Client: The target is a tetratricopeptide repeat protein from Gammaproteobacteria.

Target sequence: MFLEEMVEYQRDRVTFSVFQRLALKMYRALVFKVLGKKEKLEWQQILIADCLRIVGFCKLAYWLAYKVQTKTSSEKNKFWSTHASGIALQYVGDIVGAERAFLQSQAYGCELSLSFSLQHLGKLNVELGNYELAEQQFNEALNIRYKLNRTDLAESTIRAIQGLEKLRT

Starting antibody Fv, numbered sequentially along each chain: VH: EVQLVESGGGLVQPGGSLRLSCAASGLTFSKYYMSWVRQAPGKGLEWVSVFTYKGETNNADSVKGRFTISRDNSKNTLYLQMNSLRAEDTAVYYCARLKYGGAMDVWGQGTTVTVSS VL: DIQMTQSPSSLSASVGDRVTITCRASQSIGIRLNWYQQKPGKAPKLLIYAASYLPSGVPSRFSGSGSGTDFTLTISSLQPEDFAIYYCQEFNYNSLTVTFGPGTKVDIK

Co-folded model of the target and the binder:
């Protein structure tokens, strides 16, 4: 159950599977680098940054995501690298940088990716005590996810809303 | 605390018009969908109209062409303009906020509209 | 147009009873099903959203289940304040339409 999730409500937990995923993504990145598959290499680097952030190497995660962000010509990779850099900045305590990155990412993605940005902005605002703004951002994300029939993602947003309601009571 | 207060109900003759208001406090309309729902005496709940935070609207078929939902963000107020009223429009009219992706989590106390000769 | 039905239309029960109410949608609505309680002379109150989730302040004796077309509201141990009419409801984000079920009345036996 969930006091542990409330403490880590906005943050991922390290598990053994994260190390397995990190190793696999590093191997795939090497393969794509050797094969010259630039866009696929960038995608693995984004996934590596995500894993590095979870296991605690948040500054390295930021640097890697930022490098992809500045070099990529892929709209998908531009969104996700900017987004990953925002999460890494949040984890190191750079709140202003995190907010800027999440807002900046909204320029590159589609409606579904907007819902990810809104959810993470909401989580950031919960940490800041801005509960009304967080609620609005979660509700907007949920509306998008329902409109797009993404029930799997909508349930994640519902859990974020329920966690916020517990904090306010 | 979030509160919704309806007003503008009353007695009106068939063919007449009324404008209902829903004033909100503790709530900013700009990020929530809002709705009007009515309940005729002794009957169930009937959806009337919805207003999205992007300004899109839709009305139930039974009132389409006769009722218009609108919003004034500067006054934090939702409106329902009701024209060409009929006896079957007699009901308590509630306004409600939609949250949790379509659930009406806050309701006003309602305002009564009676359409009678 | 989507149609919502509820069963039973009414029931009588005693304090302490387990009460189960069903709602059926004419088309799949995923988990987009909400439940409301309404007491005489009062506005409805949200009990359950997204088929099974309780908003803050709703007693844990209320629970919801189901997905697709068939949904259930359960009151595990009926209390005196639970005698009311219960409605299910859905909202379609693409058509911007709301549909309520006809209601289920829960009376004192």
């Amino acid at each position: 159950m969930f006091l542990e999730e409330m403490v880590e409500y906005q943050r991922d937990r390290v598990t053994f599977s994260v190390f397995q995923r990190l190793a696999l993504k590093m191997y795939r990145a090497l393969v794509f680098k050797v094969l010259g598959k630039k866009e696929k290499l960038e995608w693995q680097q984004i996934l590596i940054a995500d894993c590095l952030r979870i296991v605690g190497f948040c500054k390295l995660a930021y640097w890697l995501a930022y490098k992809v962000q500045t070099k990529t010509s892929s709209e998908k990779n531009k969104f996700w690298s900017t987004h990953a850099s925002g999460i890494a900045l949040q984890y190191v305590g750079d709140i202003v940088g995190a907010e800027r990155a999440f807002l900046q990412s909204q320029a590159y993605g589609c409606e579904l990716s907007l819902s990810f940005s809104l959810q993470h902005l909401g989580k950031l605002n919960v940490e800041l005590g801005n509960y009304e703004l967080a609620e609005q951002q979660f509700n907007e994300a949920l509306n998008i996810r329902y409109k797009l029939n993404r029930t799997d993602l909508a349930e994640s947003t519902i859990r974020a809303i329920q966690g916020l309601e517990k904090l306010r009571t | 605390e979030v509160q919704l207060v309806e007003s503008g109900g009353g007695l009106v003759q068939p063919g007449g018009s009324l404008r209902l208001s829903c004033a909100a406090s503790g709530l900013t309309f700009s990020k929530y969908y809002m709705s009007w729902v009515r309940q005729a005496p002794g009957k169930g709940l009937e959806w009337v109209s919805v207003f999205t935070y992007k300004g899109e609207t839709n009305n139930a078929d039974s009132v389409k062409g006769r009722f218009t939902i609108s919003r004034d963000n500067s006054k934090n107020t939702l409106y329902l303009q009701m024209n060409s009223l009929r006896a079957e429009d007699t009901a308590v009219y509630y306004c409600a906020r939609l949250k949790y992706g379509g659930a009406m989590d806050v309701w006003g106390q309602g305002t009564t509209v009676t359409v009678s000769s | 147009d989507i149609q919502m039905t509820q069963s039973p239309s009414s029931l009588s029960a005693s304090v302490g009873d387990r009460v189960t109410i069903t709602c059926r949608a004419s088309q799949s609505i995923g988990i987009r099903l909400n439940w409301y309680q309404q007491k005489p002379g009062k506005a409805p109150k949200l009990l359950i959203y997204a088929a099974s989730y309780l908003p803050s302040g709703v007693p844990s004796r209320f629970s919801g289940s189901g997905s697709g077309t068939d949904f259930t509201l359960t009151i595990s141990s009926l209390q005196p304040e639970d005698f009311a009419i219960y409605y299910c409801q859905e909202f379609n984000y693409n058509s911007l339409t709301v549909t309520f079920g006809p209601g289920t009345k829960v009376d004192i036996k």

Consultant: All structures and binding changes here are computed predictions, unconfirmed by measurement.

Client: Does the L:R32M variant, in light-chain CDR-L1, still hold onto the target as well as before?

Consultant: No, it is predicted to hold on far less well. L:Arg32 rests against target Tyr146, and with methionine no reliable binding pose emerges. Methionine keeps a long chain, so the missing piece may be arginine's flat, charged tip, which suits aromatic rings. The starting design remains the incumbent.

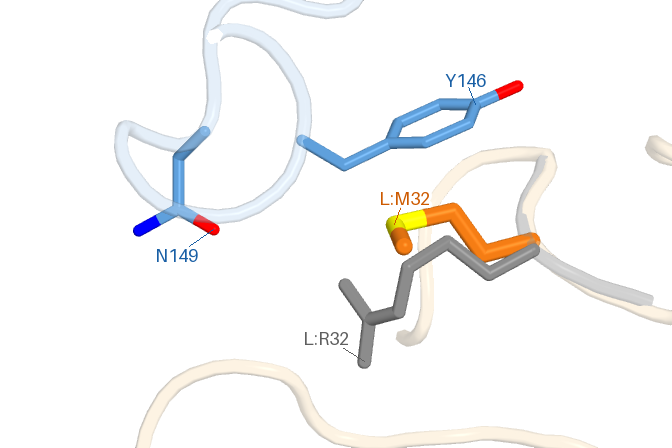
L:R32M near target Tyr146 and Asn149, with the old side chain gray, the new one orange and target residues blue. In every panel, a dashed line is a polar contact in that particular model; only those that persist from model to model count as bonds in the text.

Client: Is H:G101P/L:P55T, in heavy-chain CDR-H3 and in CDR-L2, a stronger binder?

Consultant: No, it is predicted to be far weaker. H:Gly101 grazes target Asn139, Leu142, Asn143 and Tyr146, while L:Pro55 grazes Glu165. The candidate cannot be placed with confidence. Adding or removing proline can reshape a loop, so either mutation could be responsible.

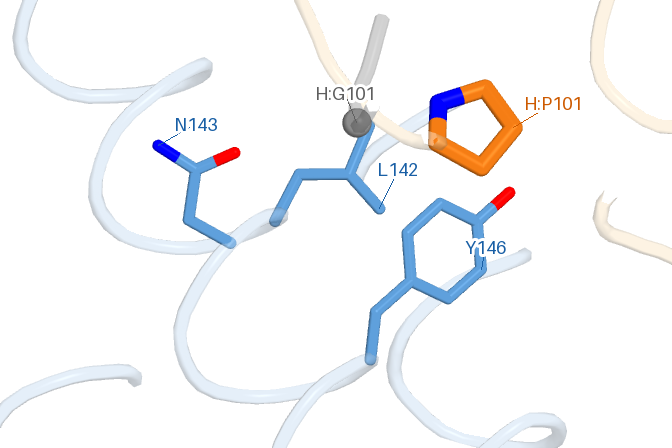
H:G101P overlaid on the earlier pose, near target Leu142, Asn143 and Tyr146.

Client: If H:Y53D/L:Y93F were made, in CDR-H2 and CDR-L3, would binding suffer?

Consultant: Yes, predicted binding suffers badly, leaving no dependable pose. H:Tyr53 lies against target Glu140, which could repel aspartate. L:Tyr93 contacts target Asn143, Tyr146 and Lys147 and hydrogen-bonds to Asn143; phenylalanine keeps the ring but lacks the hydroxyl. The two effects cannot be separated.

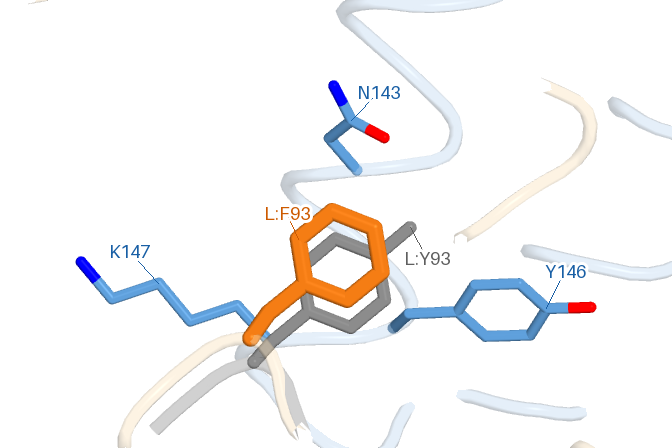
L:Y93F overlaid on the earlier pose, near target Asn143, Tyr146 and Lys147.

Client: True or false: H:Y53K/L:I31Q strengthens binding.

Consultant: False; modelled binding gets much weaker, and the pose becomes uncertain. The ring against target Glu140 is gone, and polar glutamine replaces L:Ile31, which nestles against target Thr151 and Glu155 from CDR-L1. Lost packing at either site could matter.

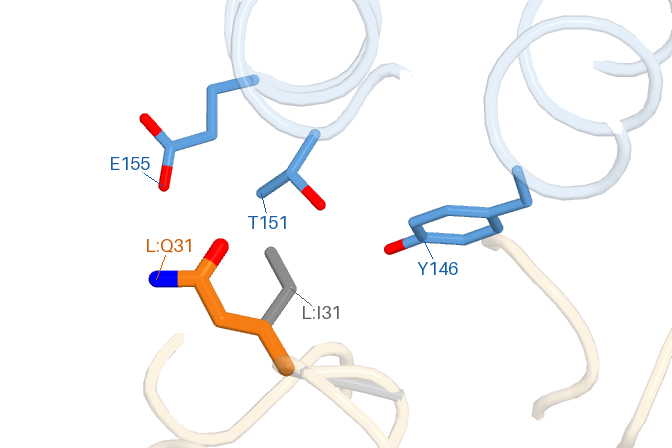
L:I31Q overlaid on the earlier pose, near target Tyr146, Thr151 and Glu155.

Client: Does H:Y100K, in CDR-H3, hold on as well as the incumbent?

Consultant: No, its predicted hold is far weaker, with no convincing pose. H:Tyr100 lies against target Ile161 and Glu165, hydrogen-bonds to Glu165 and makes a backbone hydrogen bond with Asn139. Lysine's charge complements glutamate, but apparently cannot replace a broad ring with a polar tip.

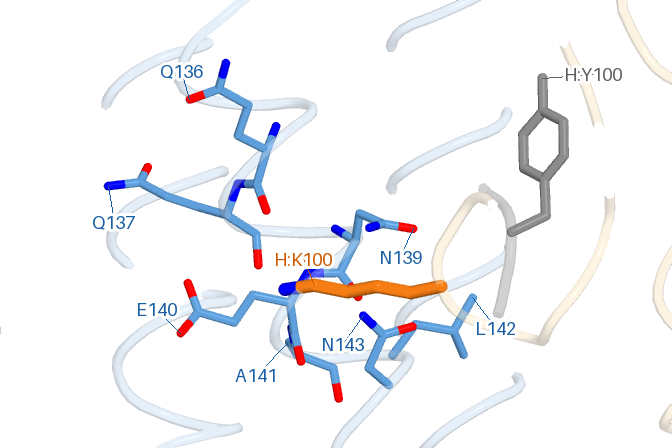
H:Y100K overlaid on the earlier pose, near target residues including Asn139, Glu140 and Asn143.

Client: Is L:N94Y, in CDR-L3, a stronger binder?

Consultant: No, it is computed to be much weaker. L:Asn94 only brushes target Lys147, yet tyrosine leaves the complex without a trustworthy arrangement. The bulky ring may fit this spot poorly.

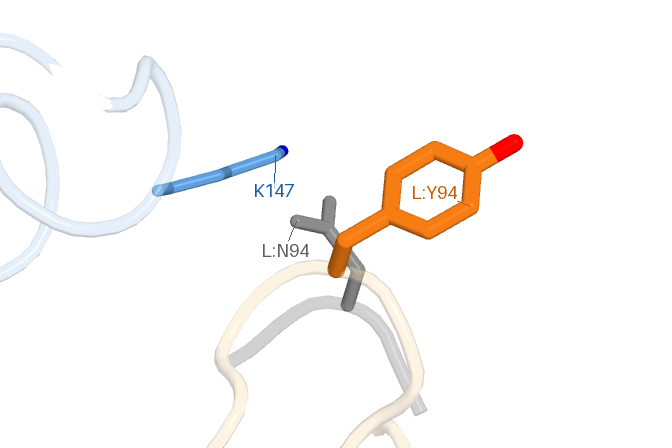
L:N94Y near target Lys147.

Client: Would binding suffer with L:S56K, in CDR-L2?

Consultant: No, it is expected to hold steady. L:Ser56 skims target Glu165 and Thr169. Lysine settles against Thr169 but forms no salt bridge with Glu165, suggesting a tolerant edge position. The incumbent stays.

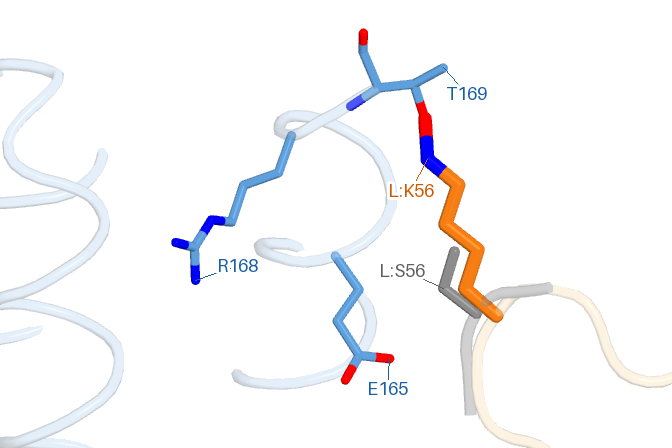
L:S56K near target Glu165, Arg168 and Thr169.

Client: True or false: H:K99D, in CDR-H3, strengthens binding.

Consultant: False; predicted binding gets far weaker. H:Lys99 lies along target Glu135 and forms salt bridges with both Glu135 and Glu165. Aspartate yields no reliable pose, plausibly because it puts a negative charge beside two others.

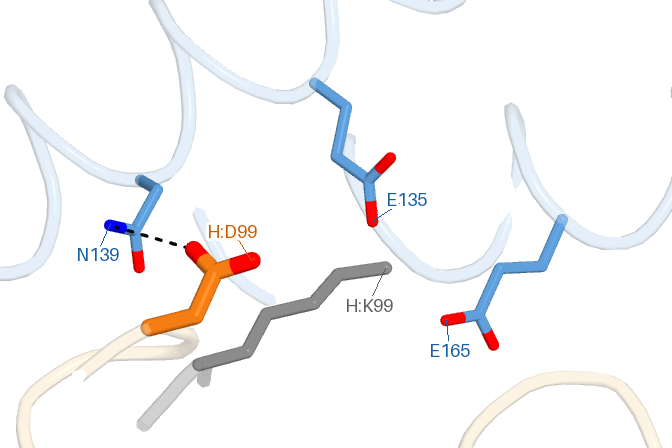
H:K99D near target Glu135, Asn139 and Glu165.

Client: Does H:Y53K alone still hold on as well?

Consultant: No, it is predicted to hold far less well, even with L:Ile31 intact, and its placement is uncertain. Although the neighboring target residue is acidic Glu140, tyrosine's packing seems to matter more here than an opposite charge.

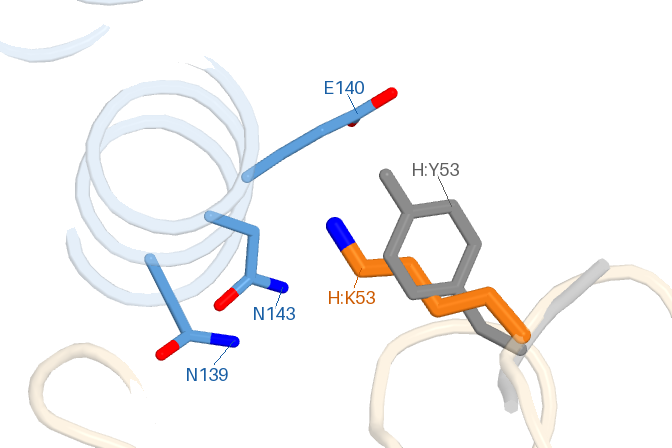
H:Y53K overlaid on the earlier pose, near target Asn139, Glu140 and Asn143.

Client: Is L:N94D a stronger binder?

Consultant: Yes, it is predicted to be stronger, and it becomes the incumbent. Where asparagine brushed target Lys147, aspartate presses against it and forms a salt bridge. Unlike tyrosine, it adds a complementary charge at nearly the same size, which probably explains the gain.

Contacts shift elsewhere too. H:Thr28 and H:Lys31 engage target Glu132, while H:Lys31 and H:Tyr32 lose their packing against Gln136, as does L:Tyr53 against Gln162.

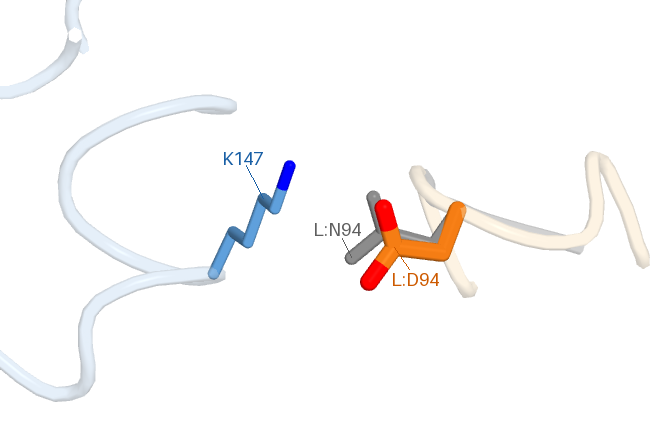
L:N94D near target Lys147, with the old binder overlaid on the new pose.

Client: If H:L98H/H:K99I were added in CDR-H3, would binding suffer?

Consultant: Yes, modelled binding suffers. H:His98 grazes target Asn139, just as leucine does. H:Ile99 rests against target Glu135 and Asn139 but cannot make lysine's salt bridges. That loss is the likelier cause, though neither mutation is isolated.

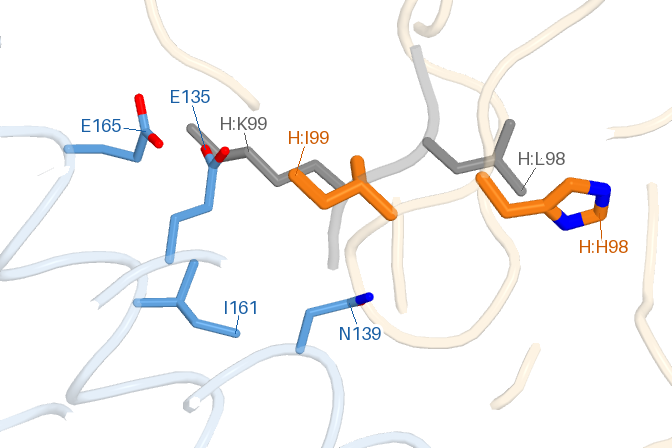
H:L98H/H:K99I near target Glu135, Asn139, Ile161 and Glu165.

Client: True or false: L:R32H strengthens binding.

Consultant: False; predicted binding gets far weaker. Histidine still lies against target Tyr146, so the local contact does not explain the drop, though some heavy-chain contacts with target Glu132 disappear. Since methionine also fares badly, arginine's charge or reach may be needed.

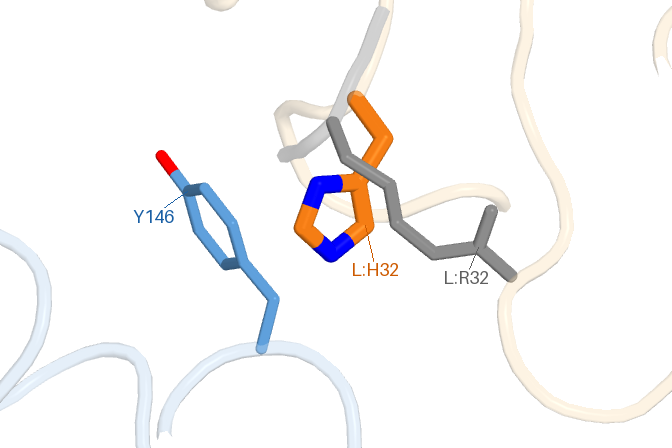
L:R32H near target Tyr146.

Client: Does H:S30N, in CDR-H1, hold on as well as the incumbent?

Consultant: Yes, about as well, by prediction. Serine has only glancing contact with target Gln136, and the candidate gains a backbone hydrogen bond there without clear benefit. It is not carried forward.

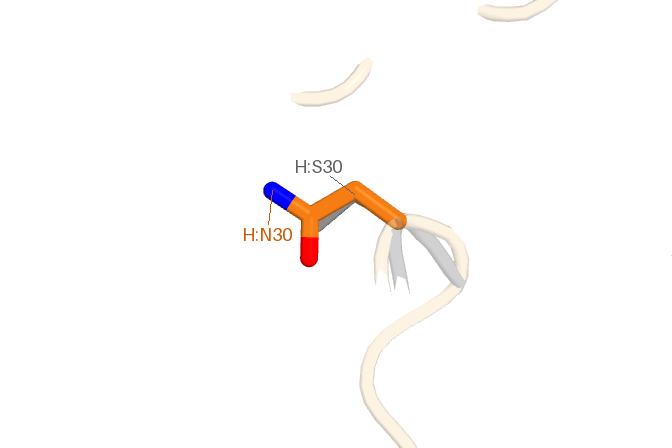
H:S30N, with no target residue close enough to be drawn.

Client: Is H:K54H, in CDR-H2, a stronger binder?

Consultant: No, it is predicted to be weaker. In the incumbent, H:Lys54 forms a salt bridge with target Glu140. Histidine, shorter and mostly neutral, makes no lasting contact, and H:Thr28 loses its hydrogen bonds to target Glu132. Both losses may contribute.

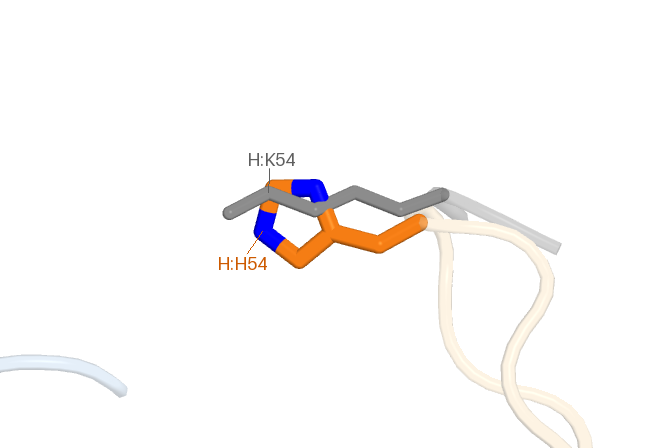
H:K54H, with the old binder overlaid on the new pose and no target residue close enough to be drawn.

Client: Would binding suffer with H:F29I/L:S52K, in CDR-H1 and CDR-L2?

Consultant: No, it is predicted to improve, and this candidate becomes the incumbent, keeping L:N94D. L:Ser52 has no stable target contact, whereas lysine reaches target Glu155 to form a salt bridge. Neither H:Phe29 nor H:Ile29 steadily touches the target. The bridge is the visible explanation, but an indirect effect of H:F29I on its loop remains possible.

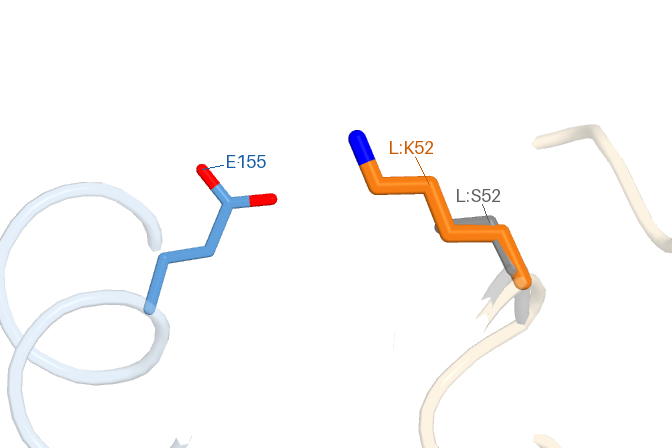
L:S52K near target Glu155.

Client: True or false: H:K99N/L:Y53N, in CDR-H3 and CDR-L2, strengthens binding.

Consultant: False; computed binding gets weaker. H:Asn99 hydrogen-bonds to target Glu135 and Asn139 in place of lysine's salt bridges. L:Tyr53 covers target Ile158 and hydrogen-bonds to Glu155, while L:Asn53 bonds to Gln162 instead. Some contacts with target Glu140 and Ile144 also vanish. The new hydrogen bonds seem a poor trade for charge pairing and packing, though each mutation's share is unknown.

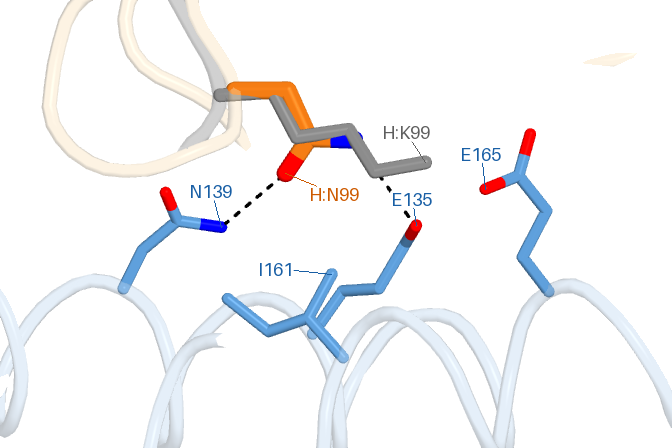
H:K99N near target Glu135, Asn139, Ile161 and Glu165.

Client: Which design is best overall?

Consultant: H:F29I/L:S52K/L:N94D is predicted to bind far better than the start, with moderate confidence in its modelled interface.

Its sequence: VH: EVQLVESGGGLVQPGGSLRLSCAASGLTISKYYMSWVRQAPGKGLEWVSVFTYKGETNNADSVKGRFTISRDNSKNTLYLQMNSLRAEDTAVYYCARLKYGGAMDVWGQGTTVTVSS VL: DIQMTQSPSSLSASVGDRVTITCRASQSIGIRLNWYQQKPGKAPKLLIYAAKYLPSGVPSRFSGSGSGTDFTLTISSLQPEDFAIYYCQEFNYDSLTVTFGPGTKVDIK

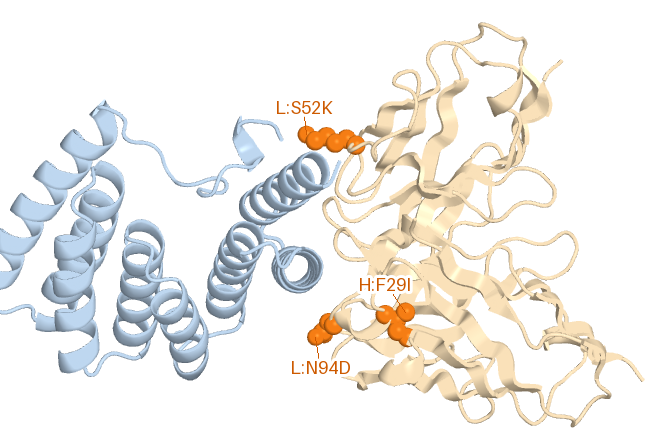
The whole final complex, with the target pale blue, the binder pale orange and side chains that differ from the start as orange spheres.

Client: What does this target want from a binder?

Consultant: The predictions favor well-placed opposite charges along its glutamate-rich helices: H:Lys99 for target Glu135 and Glu165, and compact L:Asp94 for Lys147. L:Lys52 probably helps at Glu155, although it arrives together with H:Ile29, and H:Lys54 is preferred over histidine.

They also favor keeping broad packing side chains: H:Tyr100 against target Ile161 and Glu165, H:Tyr53 against Glu140, and L:Arg32 against Tyr146. On the weaker evidence of paired mutations, they support L:Tyr93 at target Asn143, L:Tyr53 at Ile158, L:Ile31 at Thr151 and tiny H:Gly101 beside Asn139.

They argue against swapping H:Tyr53 or H:Tyr100 for lysine merely because glutamate is near, removing or reversing the charge of H:Lys99, replacing L:Arg32, or putting a bulky ring in place of L:Asp94. The predicted gains accompany new salt bridges from positions that had little or no contact, with the existing aromatic residues left in place.